Engineer: This site asks a binder to cover a hydrophobic patch while satisfying the acidic helix residues and exposed loop backbone beside it. The target is a type II toxin-antitoxin RelE/ParE family toxin from Flavobacteriaceae.

Its sequence: MVRTIRWTSRADRIFTEILEFYYRSTKSKSYSRKLNREIDEVLELIKIYPFLGMPSDVAYTRVFVSGHFKIFYEVKPDEIVVQLVWDTRQDPEKFPLT

The starting antibody Fv: VH: EVKLEESGGGLVQPGGSMKLSCAASGFSLSLFTIDWVRQSPEKGLEWVAEIDTEGENYAIHYAESVKGRFTVSRDDSKSSVYLQMNSLRAEDTGIYYCSGQYGLYWGQGTLVTVSA VL: QVVLTQSPGIMSASPGEKVTITCSASSSLSEMYWFQQKPGTSPKLWIYSTSNLASGVPARFRGSGSGTSYSLTISRMEAEDAATYYCQQFYSYPWTFGGGTKLEIK

Backbone model:
Amino acid sequence: MVRTIRWTSRADRIFTEILEFYYRSTKSKSYSRKLNREIDEVLELIKIYPFLGMPSDVAYTRVFVSGHFKIFYEVKPDEIVVQLVWDTRQDPEKFPLT
Amino acid sequence: EVKLEESGGGLVQPGGSMKLSCAASGFSLSLFTIDWVRQSPEKGLEWVAEIDTEGENYAIHYAESVKGRFTVSRDDSKSSVYLQMNSLRAEDTGIYYCSGQYGLYWGQGTLVTVSA
Amino acid sequence: QVVLTQSPGIMSASPGEKVTITCSASSSLSEMYWFQQKPGTSPKLWIYSTSNLASGVPARFRGSGSGTSYSLTISRMEAEDAATYYCQQFYSYPWTFGGGTKLEIK
């Protein structure tokens, strides 16, 4: 069965902030659109291979490393829950998951 | 669709050098960890080297049998990964594959023959 | 390094027969990967994270195991299943493969 993608409120907000950061810093939507497409492509891959991401230190959460991002997600019977899209260029002390 | 294609194989004498290329298309190479895997009748499939993405700080790992002799590198702007092989030995003979994202994608392989 | 020992090295099975291929690890692992290879072609991901079938793999295949003991099972052998099967671990560097099991059709 094909799972759907669901974003937590926090994951959606943080990813939006990442896209806005790159829009402001590059003064163009080009890079932000590229990142969005790449994340969408990786999430489609995770729907096909939900357990290809590695187990993480966060309970029930797997991590898929792609480019300079780490995608933290949970596999449920009918959905993939995106818990965080982490930009590894950021300060590690700001990492929001326990 | 992701495609990987190896090139640069051929015949080389023991002690010689050779550089293999792995070209990616249909996806951004910057998204994927790339591994080199070789195959011979004597040893079957043998992992050779890995180069990670920026998310893993471009970490590089080698099999003990090739450390100090082989160097892996990536050039994301050319959508390519390279394997520089120096001080080649007969036991390095085999088909060399590039493999993406922990075996999800494989190229067709390129034959390397190390023989006097 | 983790040594993977596959058994048997080679076997034959008649159509419809149940096939089991084993992979033993020299130390405990969290999961196992399996690849199918036919002559003249590249390996293909077959089973990942121990028990998950790769896209397009027939449902007659099953992966199982934990710790140091893993297996690939075919519930009913078909002619197209004749191939060499390799196990591989991604638990501890260096990544290692099993020696392969060549499965032939009778």

Analyst: Every structure and effect here is predicted, and none rests on measurement. Numbering is sequential along each chain. Binder residues carry VH or VL; unprefixed residues are the target's.

Engineer: VH T33, in CDR-H1, has no lasting target contact. Does the VH T33L mutant gain or lose affinity?

Analyst: It gains predicted affinity and becomes the working design. Leucine makes no lasting contact either, so the contacts don't explain the gain.

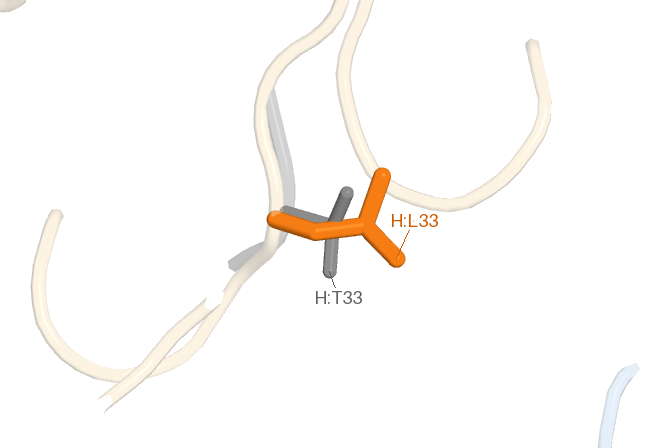
VH T33L has no target residue close enough to draw; close-ups show old side chains gray, new ones orange and target residues blue. Throughout, dashed lines are the polar contacts of just the one model drawn; the discussion ignores those that don't recur across predictions.

Engineer: Next come VH S28T, VH T53V and VL W95Y. VH S28 grazes E38, VH T53 in CDR-H2 hydrogen-bonds to the G67 backbone, and VL W95 makes no stable contact. Is this mutant at least as good as the working design?

Analyst: Yes, it surpasses it in the predictions, and all three mutations stay. VH T28 hydrogen-bonds to E41, while VH V53 trades a hydrogen bond for packing along V65, S66 and G67. Either could contribute.

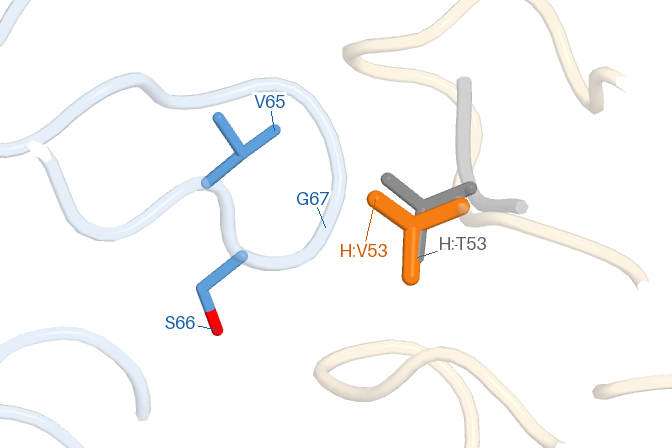
VH T53V is shown with V65, S66 and G67.

Engineer: VH L31 lies against E38, E41, V42 and S66; VH E54 salt-bridges R89; VH G55 pairs backbones with G67; VL Y33 brushes F51, L52 and M54. True or false: VH L31Q, VH E54T, VH G55S and VL Y33L together boost affinity.

Analyst: False; predicted affinity drops steeply. The salt bridge, several hydrogen bonds and packing on E41 and V42 disappear. Those losses probably add up.

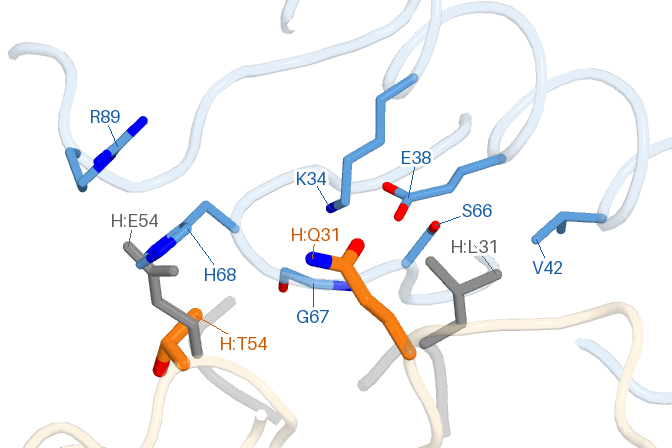
VH L31Q and VH E54T are shown with E38, V42, S66, G67, H68 and R89.

Engineer: How do VH F32Y, VH I34M, VH D52K and VL S30N affect recognition? Of these positions, only VH F32 touches the target, at L45 and F64.

Analyst: Predicted recognition improves, and all four join the working design. VH Y32 keeps the ring packing and adds a hydrogen bond to E41, though VL E31 loses its salt bridge to R62. The added hydroxyl is a plausible cause, but it isn't isolated.

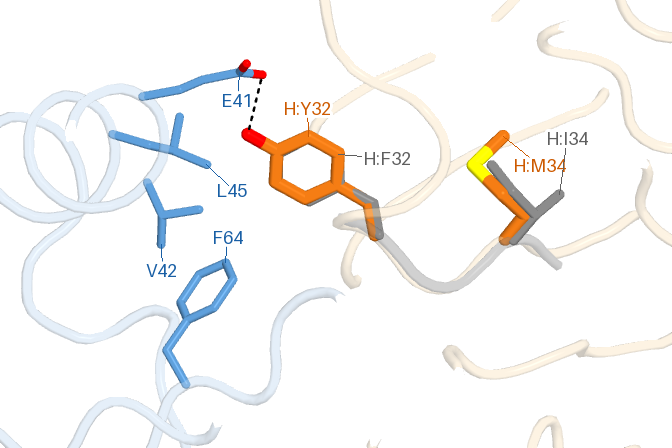
VH F32Y and VH I34M appear with E41, V42, L45 and F64.

Engineer: VH Y105, in CDR-H3, only skims L45. Should VH Y105G keep, gain or lose binding?

Analyst: It is expected to keep it, and the working design stays unchanged. Glycine has no lasting contact, which suggests the ring contributes little.

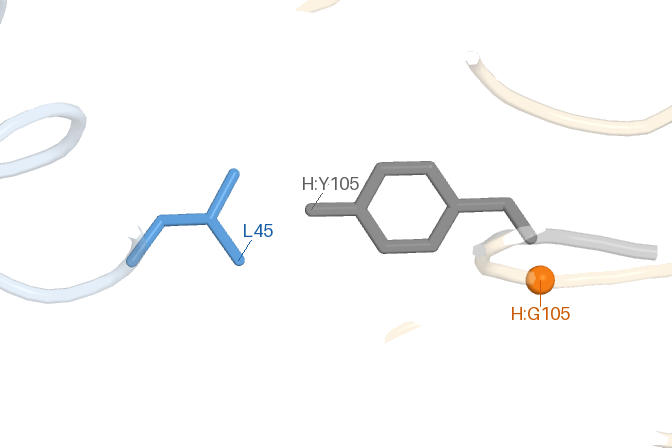
VH Y105G appears beside L45.

Engineer: VH S30 grazes E38 and G67, VH E56 touches V65, VH Y102 covers L52 and M54, and framework residue VL Y48 meets Y49, F51 and L52. Is combining VH S30T, VH E56T, VH Y102F and VL Y48R harmful or helpful?

Analyst: Very harmful, the predictions suggest, and no reliable bound arrangement emerges. Putting a charged arginine against a hydrophobic loop is one suspect, but there are no contacts to check.

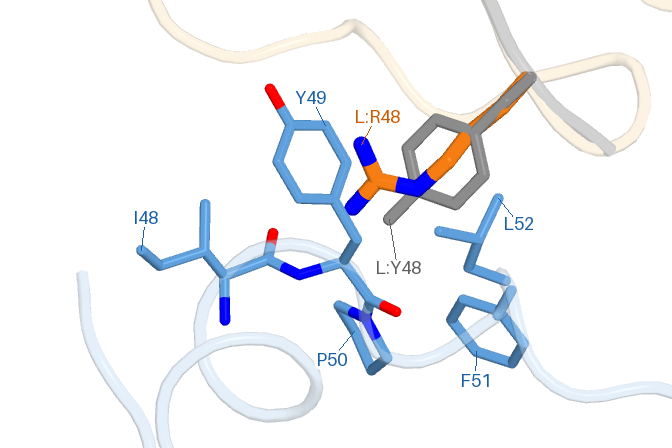
VL Y48R is overlaid on the earlier design's pose, with I48, Y49, P50, F51 and L52.

Engineer: Take VH V53S, VH E56Y and VH Y102G. The valine lines V65 through G67, the glutamate touches V65, and the tyrosine covers L52 and M54. Is affinity gained or lost?

Analyst: Much predicted affinity is lost, and the binder's placement is uncertain. Shrinking two packing side chains may remove too much nonpolar surface.

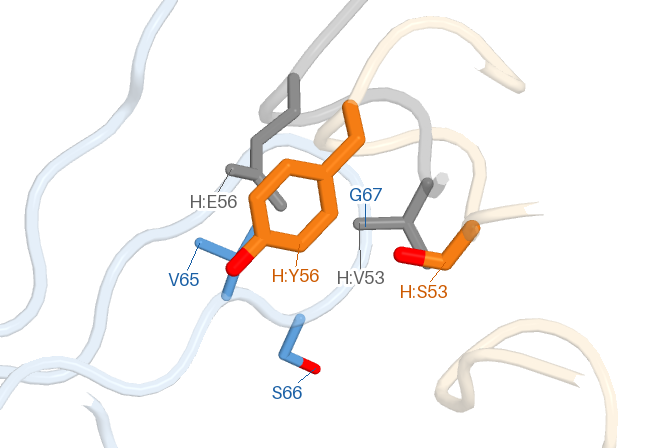
VH E56Y and VH V53S are drawn with V65, S66 and G67.

Engineer: With VH Y102F alone, at that L52 and M54 contact, I need something as good as the working design. Does it clear that bar?

Analyst: Yes, it roughly matches it in predicted binding, though it isn't adopted. Phenylalanine covers the same residues, so the hydroxyl seems dispensable. That points to the other mutations in the mutant containing VL Y48R.

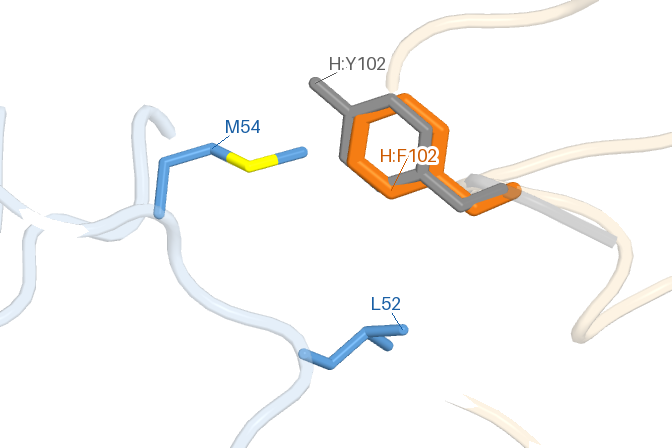
VH Y102F is drawn with L52 and M54.

Engineer: VH T28 and VH Y32 hydrogen-bond to E41, while VH V53 and VH E56 both meet V65. True or false: VH T28S, VH Y32F, VH V53T and VH E56Y raise affinity.

Analyst: False; computed affinity falls sharply. Serine preserves its E41 bonds, and the new tyrosine still meets V65. However, phenylalanine cannot bond to E41, and threonine gives up V65 and S66 packing for a G67 hydrogen bond. Those two reversions are the likelier causes.

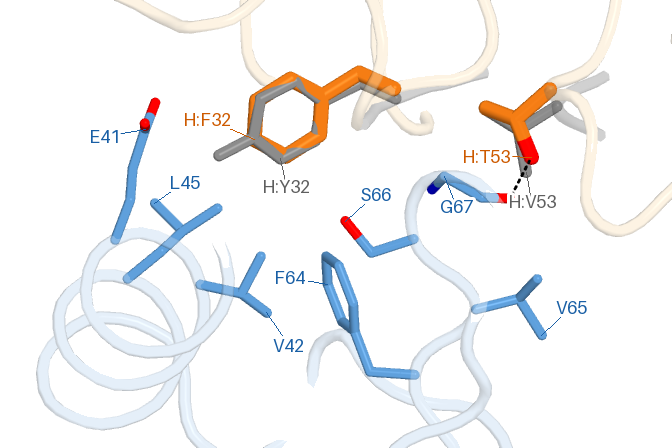
VH Y32F and VH V53T are shown with E41, L45, F64 and V65 through G67.

Engineer: What happens to recognition with VH S30T, VH V53I and VH E54T? The serine brushes E38 and G67, the valine lines V65 through G67, and the glutamate contacts H68 and R89.

Analyst: Modelled recognition suffers badly. Packing partners stay the same, but the R89 salt bridge goes. Both mutants containing VH E54T fare far worse, suggesting that the charge matters, although isoleucine's extra bulk may also hurt.

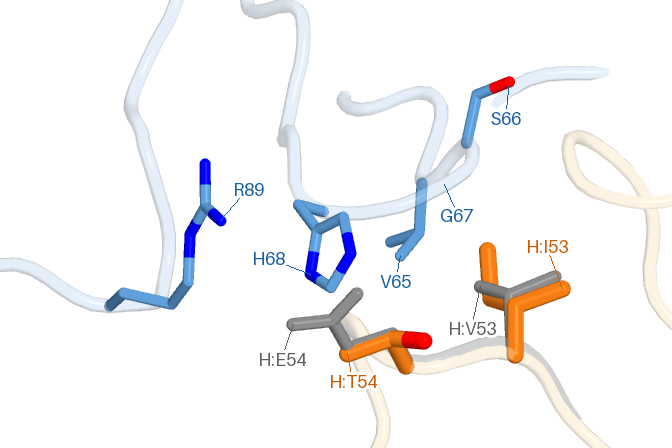
VH V53I and VH E54T appear with V65 through H68 and R89.

Engineer: Consider VH L31H, VH V53Q and VL N52M. The leucine spans the helix and S66, the valine lines V65 through G67, and the asparagine touches F51. Is binding kept, gained or lost?

Analyst: A large loss is expected. Histidine keeps only E38 as a packing partner, and VH T28 and VH Y32 each lose a bond to E41. Glutamine bonds to the V65 backbone, and methionine still meets F51. Histidine may unsettle CDR-H1, though it isn't tried alone.

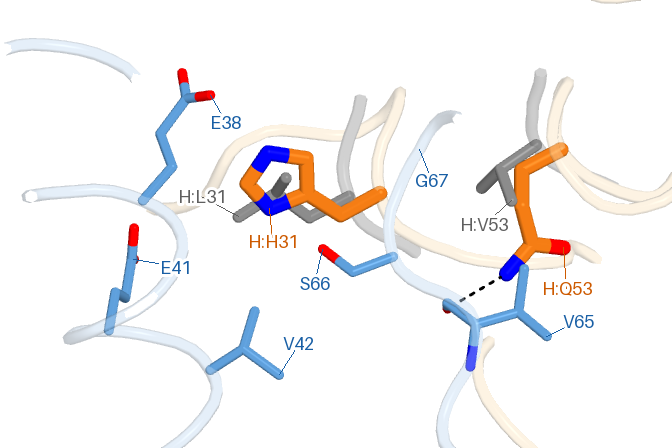
VH L31H and VH V53Q appear with E38, E41, V42 and V65 through G67.

Engineer: Is VH V53P alone, against V65, S66 and G67, harmful or helpful?

Analyst: Harmful, by prediction. Proline reaches only G67, and VH L31 loses its packing and backbone bond with S66. The constrained ring probably fits this strand less well.

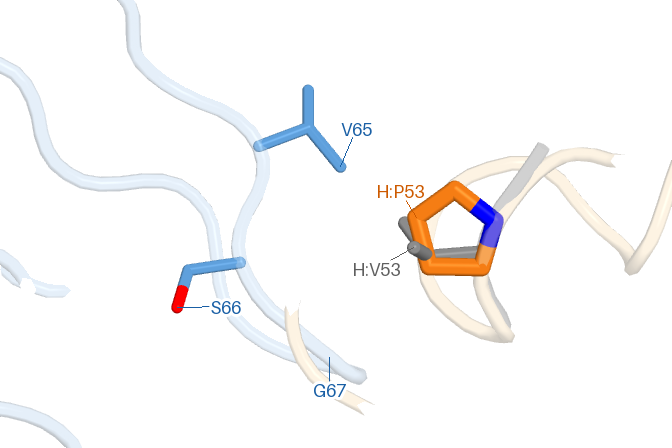
VH V53P is drawn with V65, S66 and G67.

Engineer: VH T28 holds E41 through both backbone and side chain. Does VH T28N gain or lose affinity?

Analyst: It loses predicted affinity. The backbone bond remains, but the side chain bonds to E38 instead, and VH L31 loses its S66 packing. A short hydroxyl side chain seems better placed for E41.

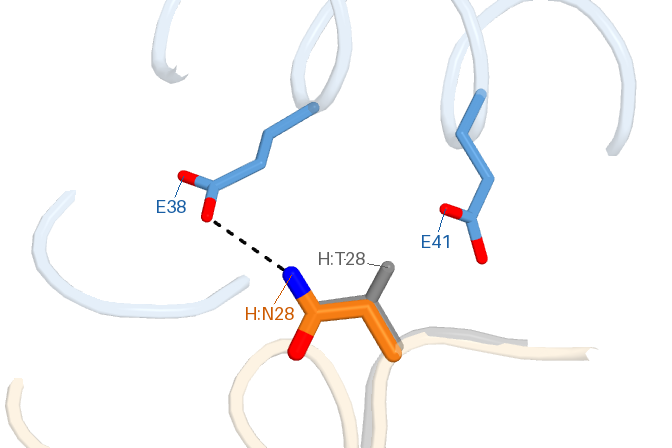
VH T28N is shown with E38 and E41.

Engineer: VH L31K, VH V53I and VH Y102D change residues resting on the helix, on V65 through G67, and on L52 and M54, respectively. Does this mutant at least equal the working design?

Analyst: No, it is predicted to fall far short, with no dependable binding geometry. Lysine might seem suited to the acidic helix, but the leucine also covers V42. Placing charges on two nonpolar contacts is probably costly.

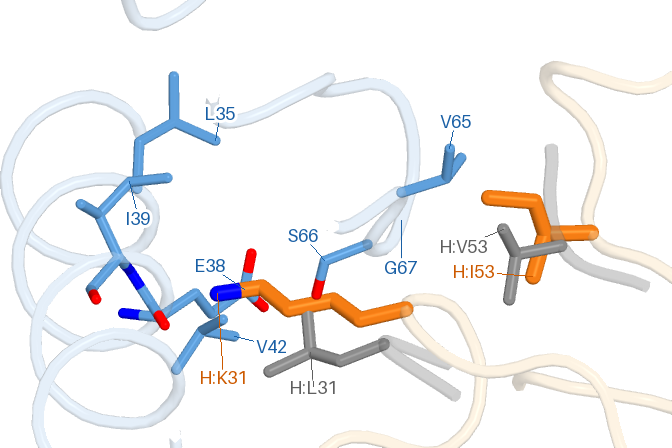
VH L31K and VH V53I are overlaid on the earlier design's pose, with E38, V42 and V65 through G67.

Engineer: VH G55 pairs backbones with G67, VH L104 rests on L45, Y49 and L52, and VL S49 skims F51 and R62. True or false: VH G55Y, VH L104M and VL S49V boost affinity.

Analyst: False; predicted affinity goes down. Tyrosine keeps the backbone bond and reaches V65, H68, F69, K70 and T88, methionine keeps leucine's partners, and valine brushes F51. Yet VH L31, VH Y32 and VH V53 each lose a packing contact, so the added bulk may displace its neighbours.

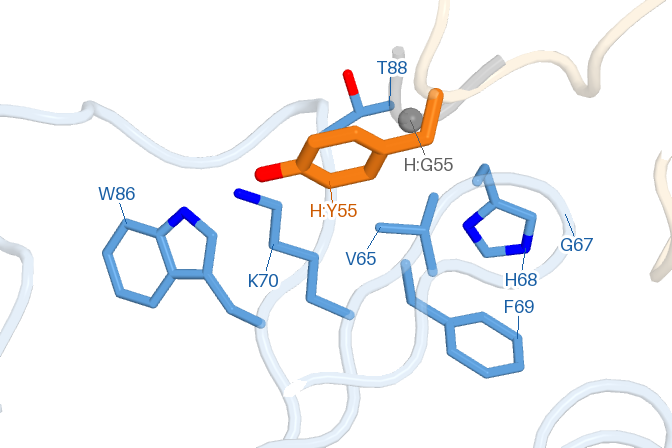
VH G55Y appears with V65, G67 through K70, W86 and T88.

Engineer: Which design is best overall?

Analyst: The working design carrying VH S28T, VH F32Y, VH T33L, VH I34M, VH D52K, VH T53V, VL S30N and VL W95Y. Its predicted binding is far better than the starting design's, and its interface is modelled with confidence.

Its sequence: VH: EVKLEESGGGLVQPGGSMKLSCAASGFTLSLYLMDWVRQSPEKGLEWVAEIKVEGENYAIHYAESVKGRFTVSRDDSKSSVYLQMNSLRAEDTGIYYCSGQYGLYWGQGTLVTVSA VL: QVVLTQSPGIMSASPGEKVTITCSASSSLNEMYWFQQKPGTSPKLWIYSTSNLASGVPARFRGSGSGTSYSLTISRMEAEDAATYYCQQFYSYPYTFGGGTKLEIK

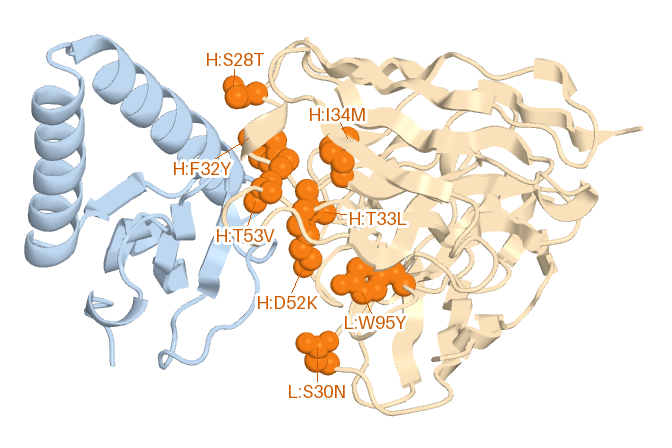
The whole complex shows the target pale blue, the binder pale orange and side chains that differ from the start as orange spheres.

Engineer: What does this target want from a binder?

Analyst: At the helix, the predictions favor hydroxyls at VH 28 and VH 32 bonding to E41, with leucine at VH 31 covering V42. Along V65 through H68, they favor a compact valine at VH 53, a glutamate at VH 54 reaching R89, and glycine at VH 55. The hydrophobic patch takes an aromatic ring at VH 102, leucine at VH 104 and tyrosine at VL 48.

They disfavor charges on nonpolar contacts, proline at VH 53, asparagine at VH 28, losing the R89 salt bridge, and bulk that adds contacts at its neighbours' expense. Many of these preferences come from combined mutations, so they remain inferences.